Mutating a minibinder against the ATP synthase epsilon chain

The binder covers a surface of the ATP synthase epsilon chain from Eubacteriales that is built mainly of beta strands, with loops around them. Leucine, valine and methionine side chains form a hydrophobic patch there, bordered by polar and charged residues.

Target sequence: MEDRIHLCVMTSAGVKYEKIVHYAGLPLEDGDAGILAGHAPLLAAVRDGPVKCEFGNMTEYVCVGNGVVDVLENSVTLLVRAAEAAQDIDLSRAEASERRARERIERKEATTDMLRAKASLQRALARKKTYRLSSEKTPG

Starting binder sequence: MDEKTKKEIREEFREVIEEMRELLKSIRSPKQKEILSEIFDEFVEAFREGQPFPESFKKKLAELRSQL

Computed backbone of the complex, before any changes:
């Protein structure tokens, strides 16, 4: 618990978040996982959701899209389709995105790719959850 | 799937992750980023299916690297 891990979140556009942390909470497709220093090697699929980053007395959240995480030798590397720090999330915009995705799904227009519409909904929900977690940080 | 095969696939995924990290330091054009996005999608798909990377993926990755 006293050792630190190097957390790196990358998209095809570049490194979006990089920090030395004591704990990384990951939204794995198989369930949430907490990573501490000394964690065994792990290569797993990541779902849309919040990454929890704890360092010092601070907690930060990063909203990620689906992808892969590699945990090895006190390094946690995420390759995800999207990444947005919680402080950059606008709740009203995330709610608008959710509403538009729901409308696309409900209308069932011939040009709508239902898989992409549902993926957009999942991204919006993940952004809302990440914003809420960051805003409601538990004391201590 | 046997343990030896899983280990080899994991090592391939890890090598690709390191290569993508290095590529991200060097790529700058929107076109290169778009190619990397395609590589990323194929990477995630291969991982979820538990399969080795296809030759087309490896060729895209090598092509992008050669542009640097």
């Amino acid at each position: 618990m006293e050792d630190r891990i190097h957390l790196c979140v990358m998209t095809s556009a570049g490194v979006k978040y990089e920090k030395i942390v004591h704990y990384a909470g990951l939204p794995l497709e198989d369930g949430d996982a907490g990573i501490l220093a000394g964690h065994a090697p792990l290569l797993a699929a990541v779902r849309d959701g919040p990454v929890k980053c704890e360092f010092g007395n601070m907690t930060e959240y990063v909203c990620v899209g689906n992808g892969v995480v590699d945990v090895l030798e006190n390094s946690v590397t995420l390759l995800v389709r999207a990444a947005e720090a919680a402080q950059d999330i606008d709740l009203s915009r995330a709610e608008a995105s959710e509403r538009r995705a729901r409308e696309r799904i409900e209308r069932k227009e011939a040009t709508t790719d239902m898989l992409r519409a549902k993926a957009s909904l999942q991204r919006a929900l993940a952004r809302k959850k990440t914003y809420r977690l960051s805003s409601e940080k538990t004391p201590g | 799937m046997d343990e030896k095969t899983k280990k080899e696939i994991r090592e391939e995924f890890r090598e690709v992750i390191e290569e993508m990290r290095e590529l991200l330091k060097s790529i700058r054009s929107p076109k290169q980023k778009e190619i990397l996005s395609e590589i990323f999608d194929e990477f995630v798909e291969a991982f979820r299916e538990g399969q080795p990377f296809p030759e087309s993926f490896k060729k895209k990755l090598a092509e992008l690297r050669s542009q640097l």

The binder has 68 residues in three helices. Its first helix lies across the target's Leu43, Leu72, Asp70, Leu79 and Met10, while its second covers Val68 and Leu79 and reaches Glu29. All structures and binding effects described here are computed predictions, with no measurement behind them. Mutations always refer to the binder, and each design is made from, and compared with, the best design so far.

1. K33R+L36K+F40P alters the second helix, where Phe40 rests on the target's Leu79 and Val80, Leu36 grazes its Ser12, and Lys33 has no stable contact. The predicted effect is strongly negative, and the starting design stays. No reliable binding pose emerges. Proline in a helix is a likely cause, since it lacks the backbone hydrogen-bond donor, but the other mutations may contribute.

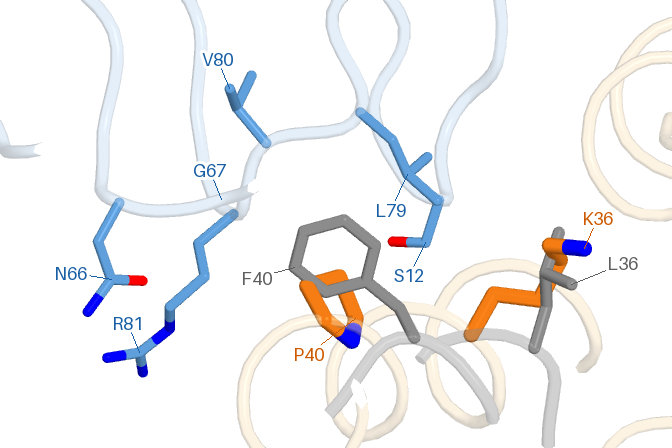
F40P and L36K near the target's Ser12, Leu79 and Val80, with old side chains in gray, new ones in orange and target residues in blue. Only one of the repeated predictions is pictured each time, with dashes for its possible hydrogen bonds; only those that persist from model to model count as bonds in the text.

2. R10Q+S37N+F43W replaces Arg10, which lies against the target's Leu43, Ser37, which brushes its Ser12, and Phe43, which spans its Val68 and Leu79. This design scores below the start and is dropped. Gln10 keeps its contact and Asn37 gains a hydrogen bond to the target's Ser12, but Trp43 loses the target's Val68. The larger ring may fit this patch poorly, although its effect is not isolated.

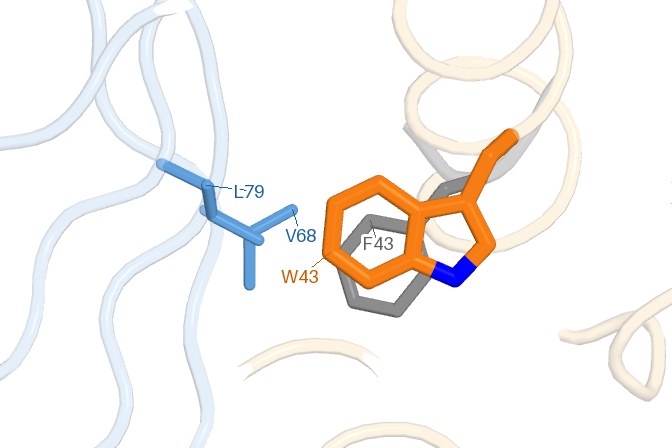
F43W with the target's Val68 and Leu79.

3. F40H+V44I+R65M changes Phe40, on the target's Leu79 and Val80, Val44, on its Gly67, and Arg65, a third-helix residue without steady target contact. The combination is predicted to be advantageous and becomes the best design so far. His40 touches the target's Thr11, Ser12 and Leu79 and hydrogen-bonds to the backbone of Val80. Ile44 extends its reach to the target's Val80 and Arg81, while Met65 stays out of contact. A polar ring beside free backbone groups and a longer hydrophobic side chain could both help, but the credit cannot be divided.

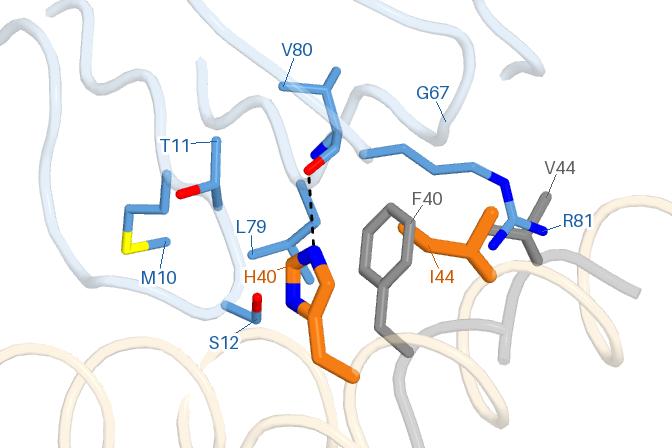
F40H and V44I among the target's Thr11, Ser12, Gly67, Leu79, Val80 and Arg81.

4. Q32D replaces a second-helix glutamine that makes no lasting contact with the target. The predicted effect is positive, and the mutation is carried forward. Asp32 makes no contact either, so the interface does not explain the gain. Aspartate near the start of a helix may stabilize it by complementing the helix dipole.

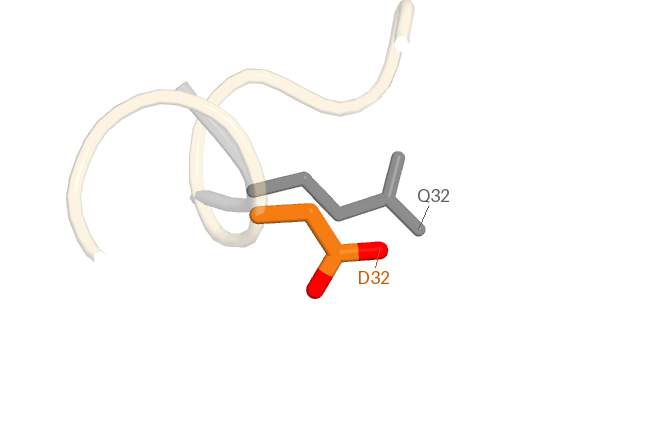
Q32D, with no target residue close enough to be drawn.

5. R10K exchanges the arginine lying against the target's Leu43 for another long, basic residue. It scores level with the best design so far and is not kept. Lys10 makes the same contact, suggesting that the hydrocarbon stem serves here and the guanidinium tip is dispensable.

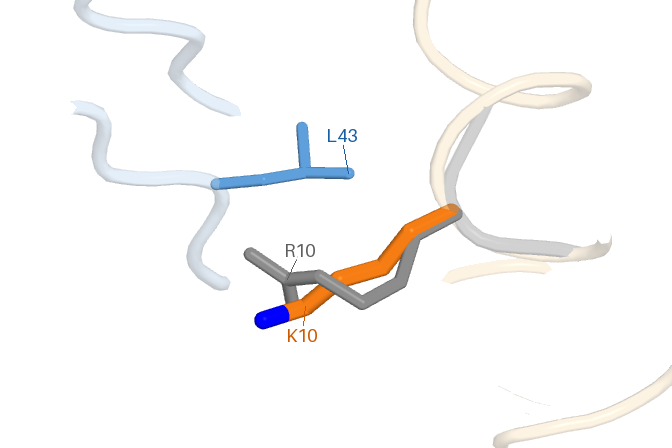
R10K beside the target's Leu43.

6. E18K+M20I+E45D involves the binder's Glu18, which has no steady contact, Met20, on the target's Leu79, and Glu45, salt-bridged to the target's Arg81. It scores above the best design so far and takes its place. Ile20 and Asp45 keep the same partners, and Lys18 remains off the interface. A more rigid side chain at position 20 or the changed surface charge might help, but the contacts offer no clear explanation.

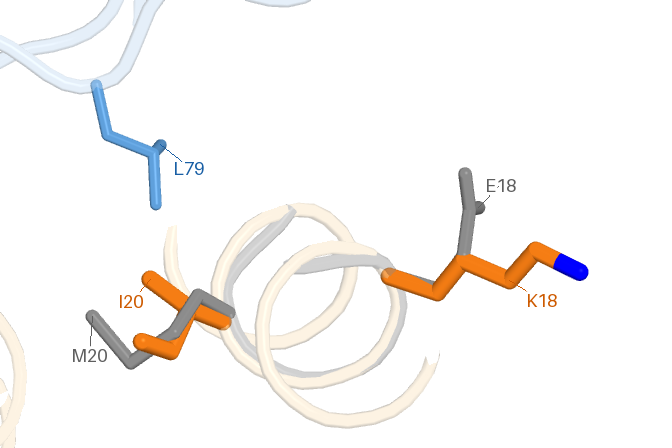
M20I and E18K, with the target's Leu79.

7. F47M removes a ring that covers the target's Leu43, Ala44, Ala45 and Val68. The mutation is predicted to be tolerated, without a gain, so Phe47 stays. Met47 keeps all these partners except Ala45. A flexible hydrophobic side chain can apparently stand in for the ring.

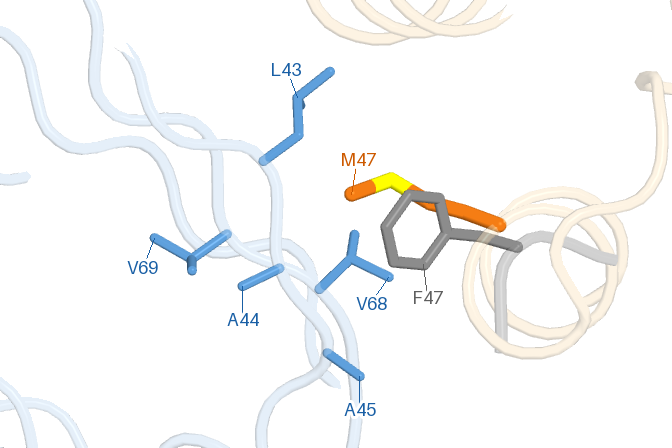
F47M against the target's Leu43, Ala44, Ala45 and Val68.

8. R14A+R21D+F47M pairs that same mutation with the replacement of two arginines. Arg14 touches the target's Leu72 and forms a salt bridge with its Asp70, while Arg21 lies on its Met10 and hydrogen-bonds to its Thr77. The set is predicted to be severely damaging and is discarded. Ala14 makes no stable contact, Asp21 loses the hydrogen bond, and Met47 retains only the target's Leu43. Since F47M alone is tolerated, losing one or both arginines is the probable cause, especially beside a target surface carrying acidic groups.

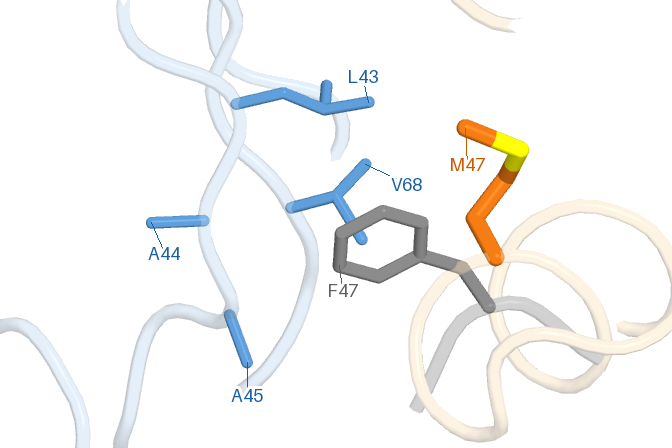
F47M with the target's Leu43, Ala44, Ala45 and Val68.

9. S37G removes a hydroxyl that, in the best design so far, hydrogen-bonds to the target's Ser12. The predicted effect is neutral, and Ser37 is retained. Gly37 only skims that serine, so this hydrogen bond seems to contribute little.

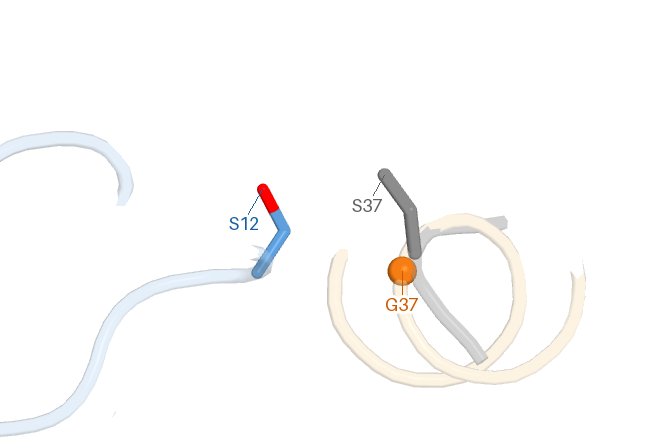
S37G next to the target's Ser12.

10. I17V shortens a side chain seated on the target's Asp70, Thr77 and Leu79. It scores about the same and is not adopted. Val17 reaches the same residues, probably because it preserves the branched hydrophobic shape.

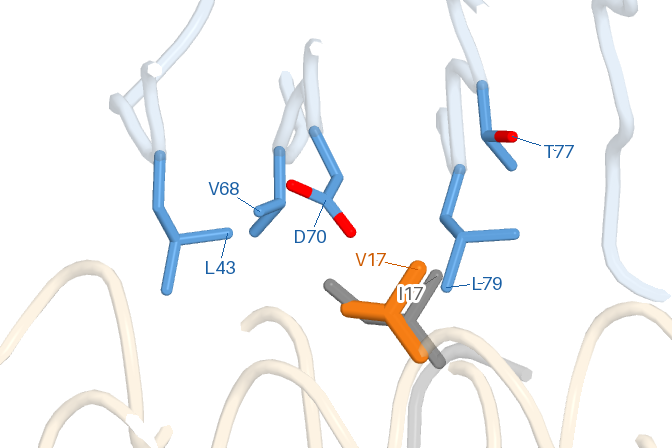
I17V with the target's Asp70, Thr77 and Leu79.

11. E11A removes a first-helix charge that has no steady partner on the target. It is predicted to be tolerated, leaving the best design so far unchanged. Ala11 also makes no contact, as expected of a position outside the interface.

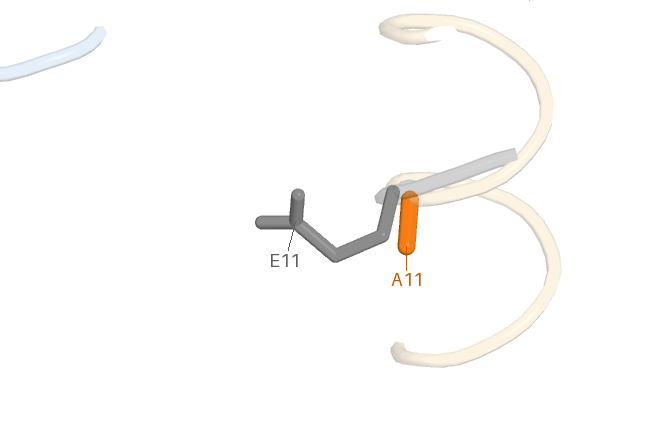
E11A, with no target residue near enough to show.

12. K4L+R10K+K31D changes two lysines without stable target contacts, along with the arginine on the target's Leu43. The predicted effect is negligible, and none is carried forward. Lys10 again preserves the contact, while Leu4 and Asp31 add none.

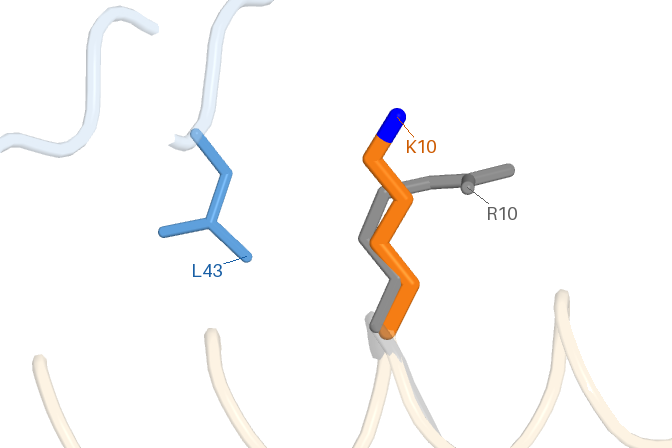
R10K and the target's Leu43.

13. R10V+R14Y+D45Q replaces Arg10, on the target's Leu43, and the binder's Arg14 and Asp45, which form salt bridges with the target's Asp70 and Arg81, respectively. This design scores far below the best design so far and is set aside. Val10 hardly reaches the target's Leu43, and Gln45 loses contact. Tyr14 touches the target's Asp70 and hydrogen-bonds to the backbone of its Leu43, but cannot pair charges. As in design 8, losing Arg14 accompanies a large drop, which implicates it without isolating it.

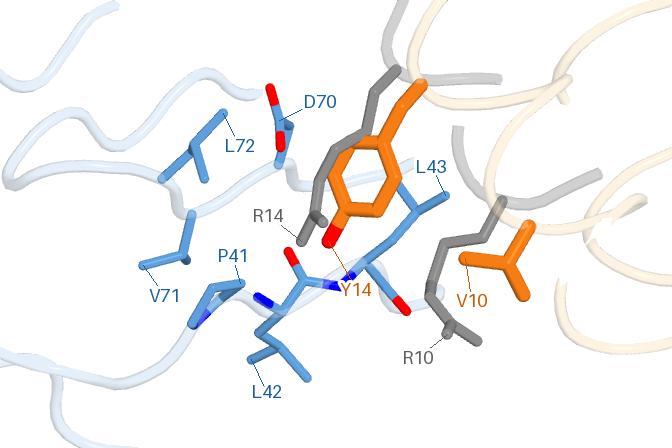
R14Y and R10V near the target's Leu43, Asp70 and Leu72.

14. D45T alters only the aspartate paired with the target's Arg81. It is predicted to be tolerated, with no advantage, so Asp45 remains. Thr45 hydrogen-bonds to the same arginine. A charge here therefore seems optional, making that lost salt bridge a less likely explanation for design 13.

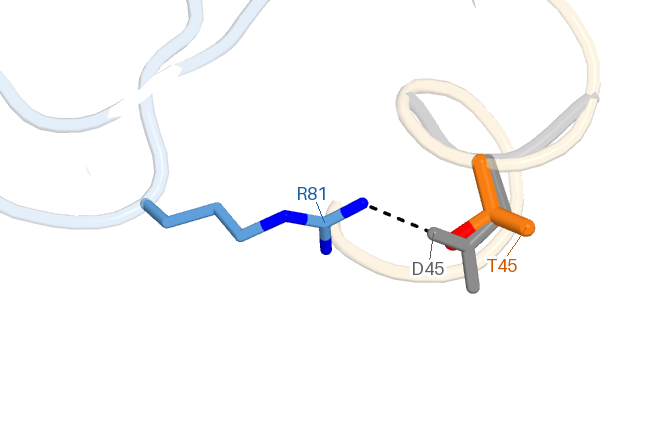
D45T beside the target's Arg81.

15. L24V+K25N+F43L shrinks three contact residues. Leu24 covers the target's Met10, Ser12 and Gly14, Lys25 touches its Val15 and pairs with its Glu18, and Phe43 spans its Val68 and Leu79. The result scores on a par with the best design so far and is not kept. Val24 trades the target's Ser12 for Val15, Asn25 loses contact, and Leu43 of the binder keeps only the target's Val68. Smaller hydrophobic residues appear adequate at positions 24 and 43, and the Lys25 salt bridge looks dispensable.

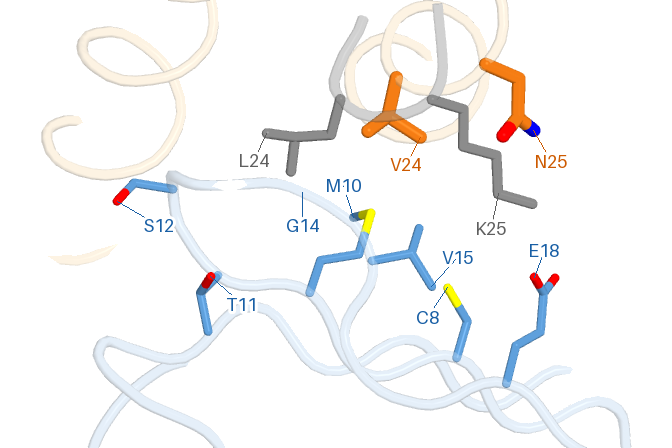
L24V and K25N with the target's Met10, Ser12, Gly14, Val15 and Glu18.

16. I17V+L36T+L61R changes Ile17, on the target's Asp70, Thr77 and Leu79, and two leucines that have no steady target contact. The predicted effect is strongly negative, and the design is dropped. Val17 now touches the target's Met10 and Leu79, Thr36 just grazes its Ser12, and Arg61 makes no contact. The binder's Arg21 also loses its hydrogen bond to the target's Thr77. I17V alone is tolerated, so the polar replacements may be disturbing the packing between the binder's own helices.

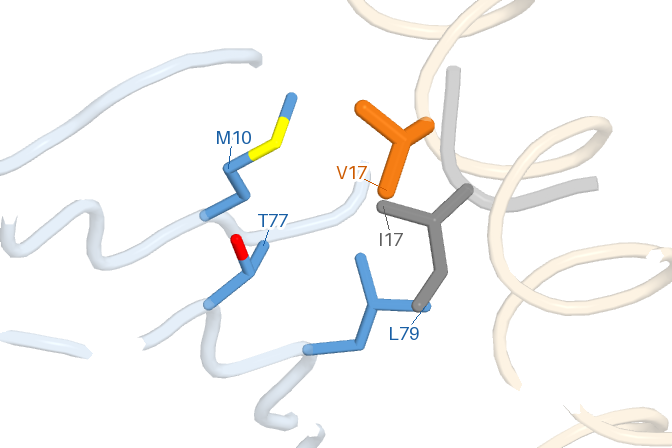
I17V with the target's Met10, Thr77 and Leu79, the old binder laid onto the new pose.

17. I17V+D45H+R48Q combines the same shortening with changes to Asp45, paired with the target's Arg81, and Arg48. That arginine forms a salt bridge with the target's Glu29 and hydrogen-bonds to the backbone of its Val46 and Gly67, but sits near the like charge of Arg81. The set is predicted to be tolerated and is not carried forward. Val17 keeps its partners, His45 scarcely touches the target's Arg81, and Gln48 hydrogen-bonds to the target's Asn66 and Arg81. The new bonds and relief of repulsion may offset the lost salt bridges.

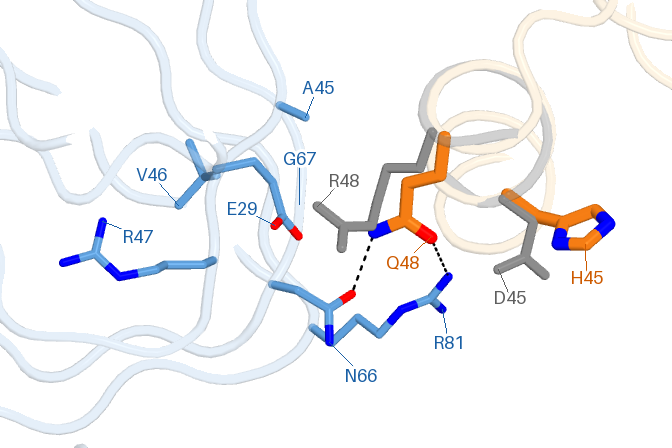
R48Q and D45H among the target's Glu29, Val46, Asn66, Gly67 and Arg81.

The best design overall is design 6, carrying E18K+M20I+Q32D+F40H+V44I+E45D+R65M. It scores far above the start, and its interface is predicted with confidence.

Final binder sequence: MDEKTKKEIREEFREVIKEIRELLKSIRSPKDKEILSEIHDEFIDAFREGQPFPESFKKKLAELMSQL

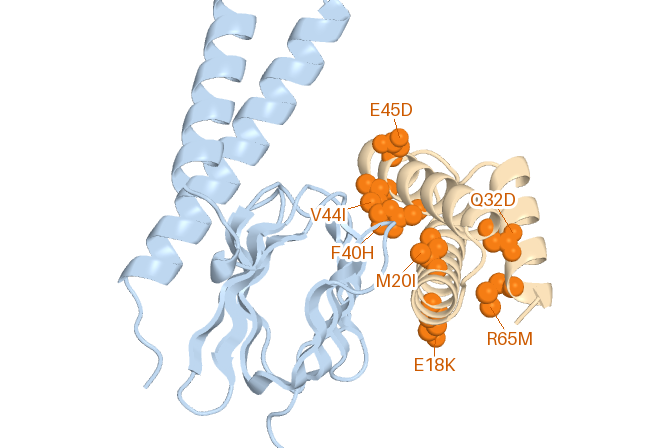
The final complex, with the target in pale blue, the binder in pale orange and side chains that differ from the start as orange spheres.

For this target, the predictions favor hydrophobic side chains at binder positions 17, 20, 24, 43, 44 and 47, covering the target's Met10, Leu43, Val68, Leu79 and Val80. Somewhat smaller ones are tolerated at 17, 24 and 43, as is methionine at 47. Around this center, they favor the binder's Arg14 facing the target's Asp70, Arg21 facing Thr77, and His40 bonding to the backbone of Val80, though none of these is tested alone. Position 10 takes either arginine or lysine, and positions 25, 37, 45 and 48 allow some variety. Away from the interface, aspartate is favored at 32. The mutations to avoid, each judged only in combination, are removal of Arg14 or Arg21, proline at 40, tryptophan at 43, and polar replacements for the binder's Leu36 and Leu61.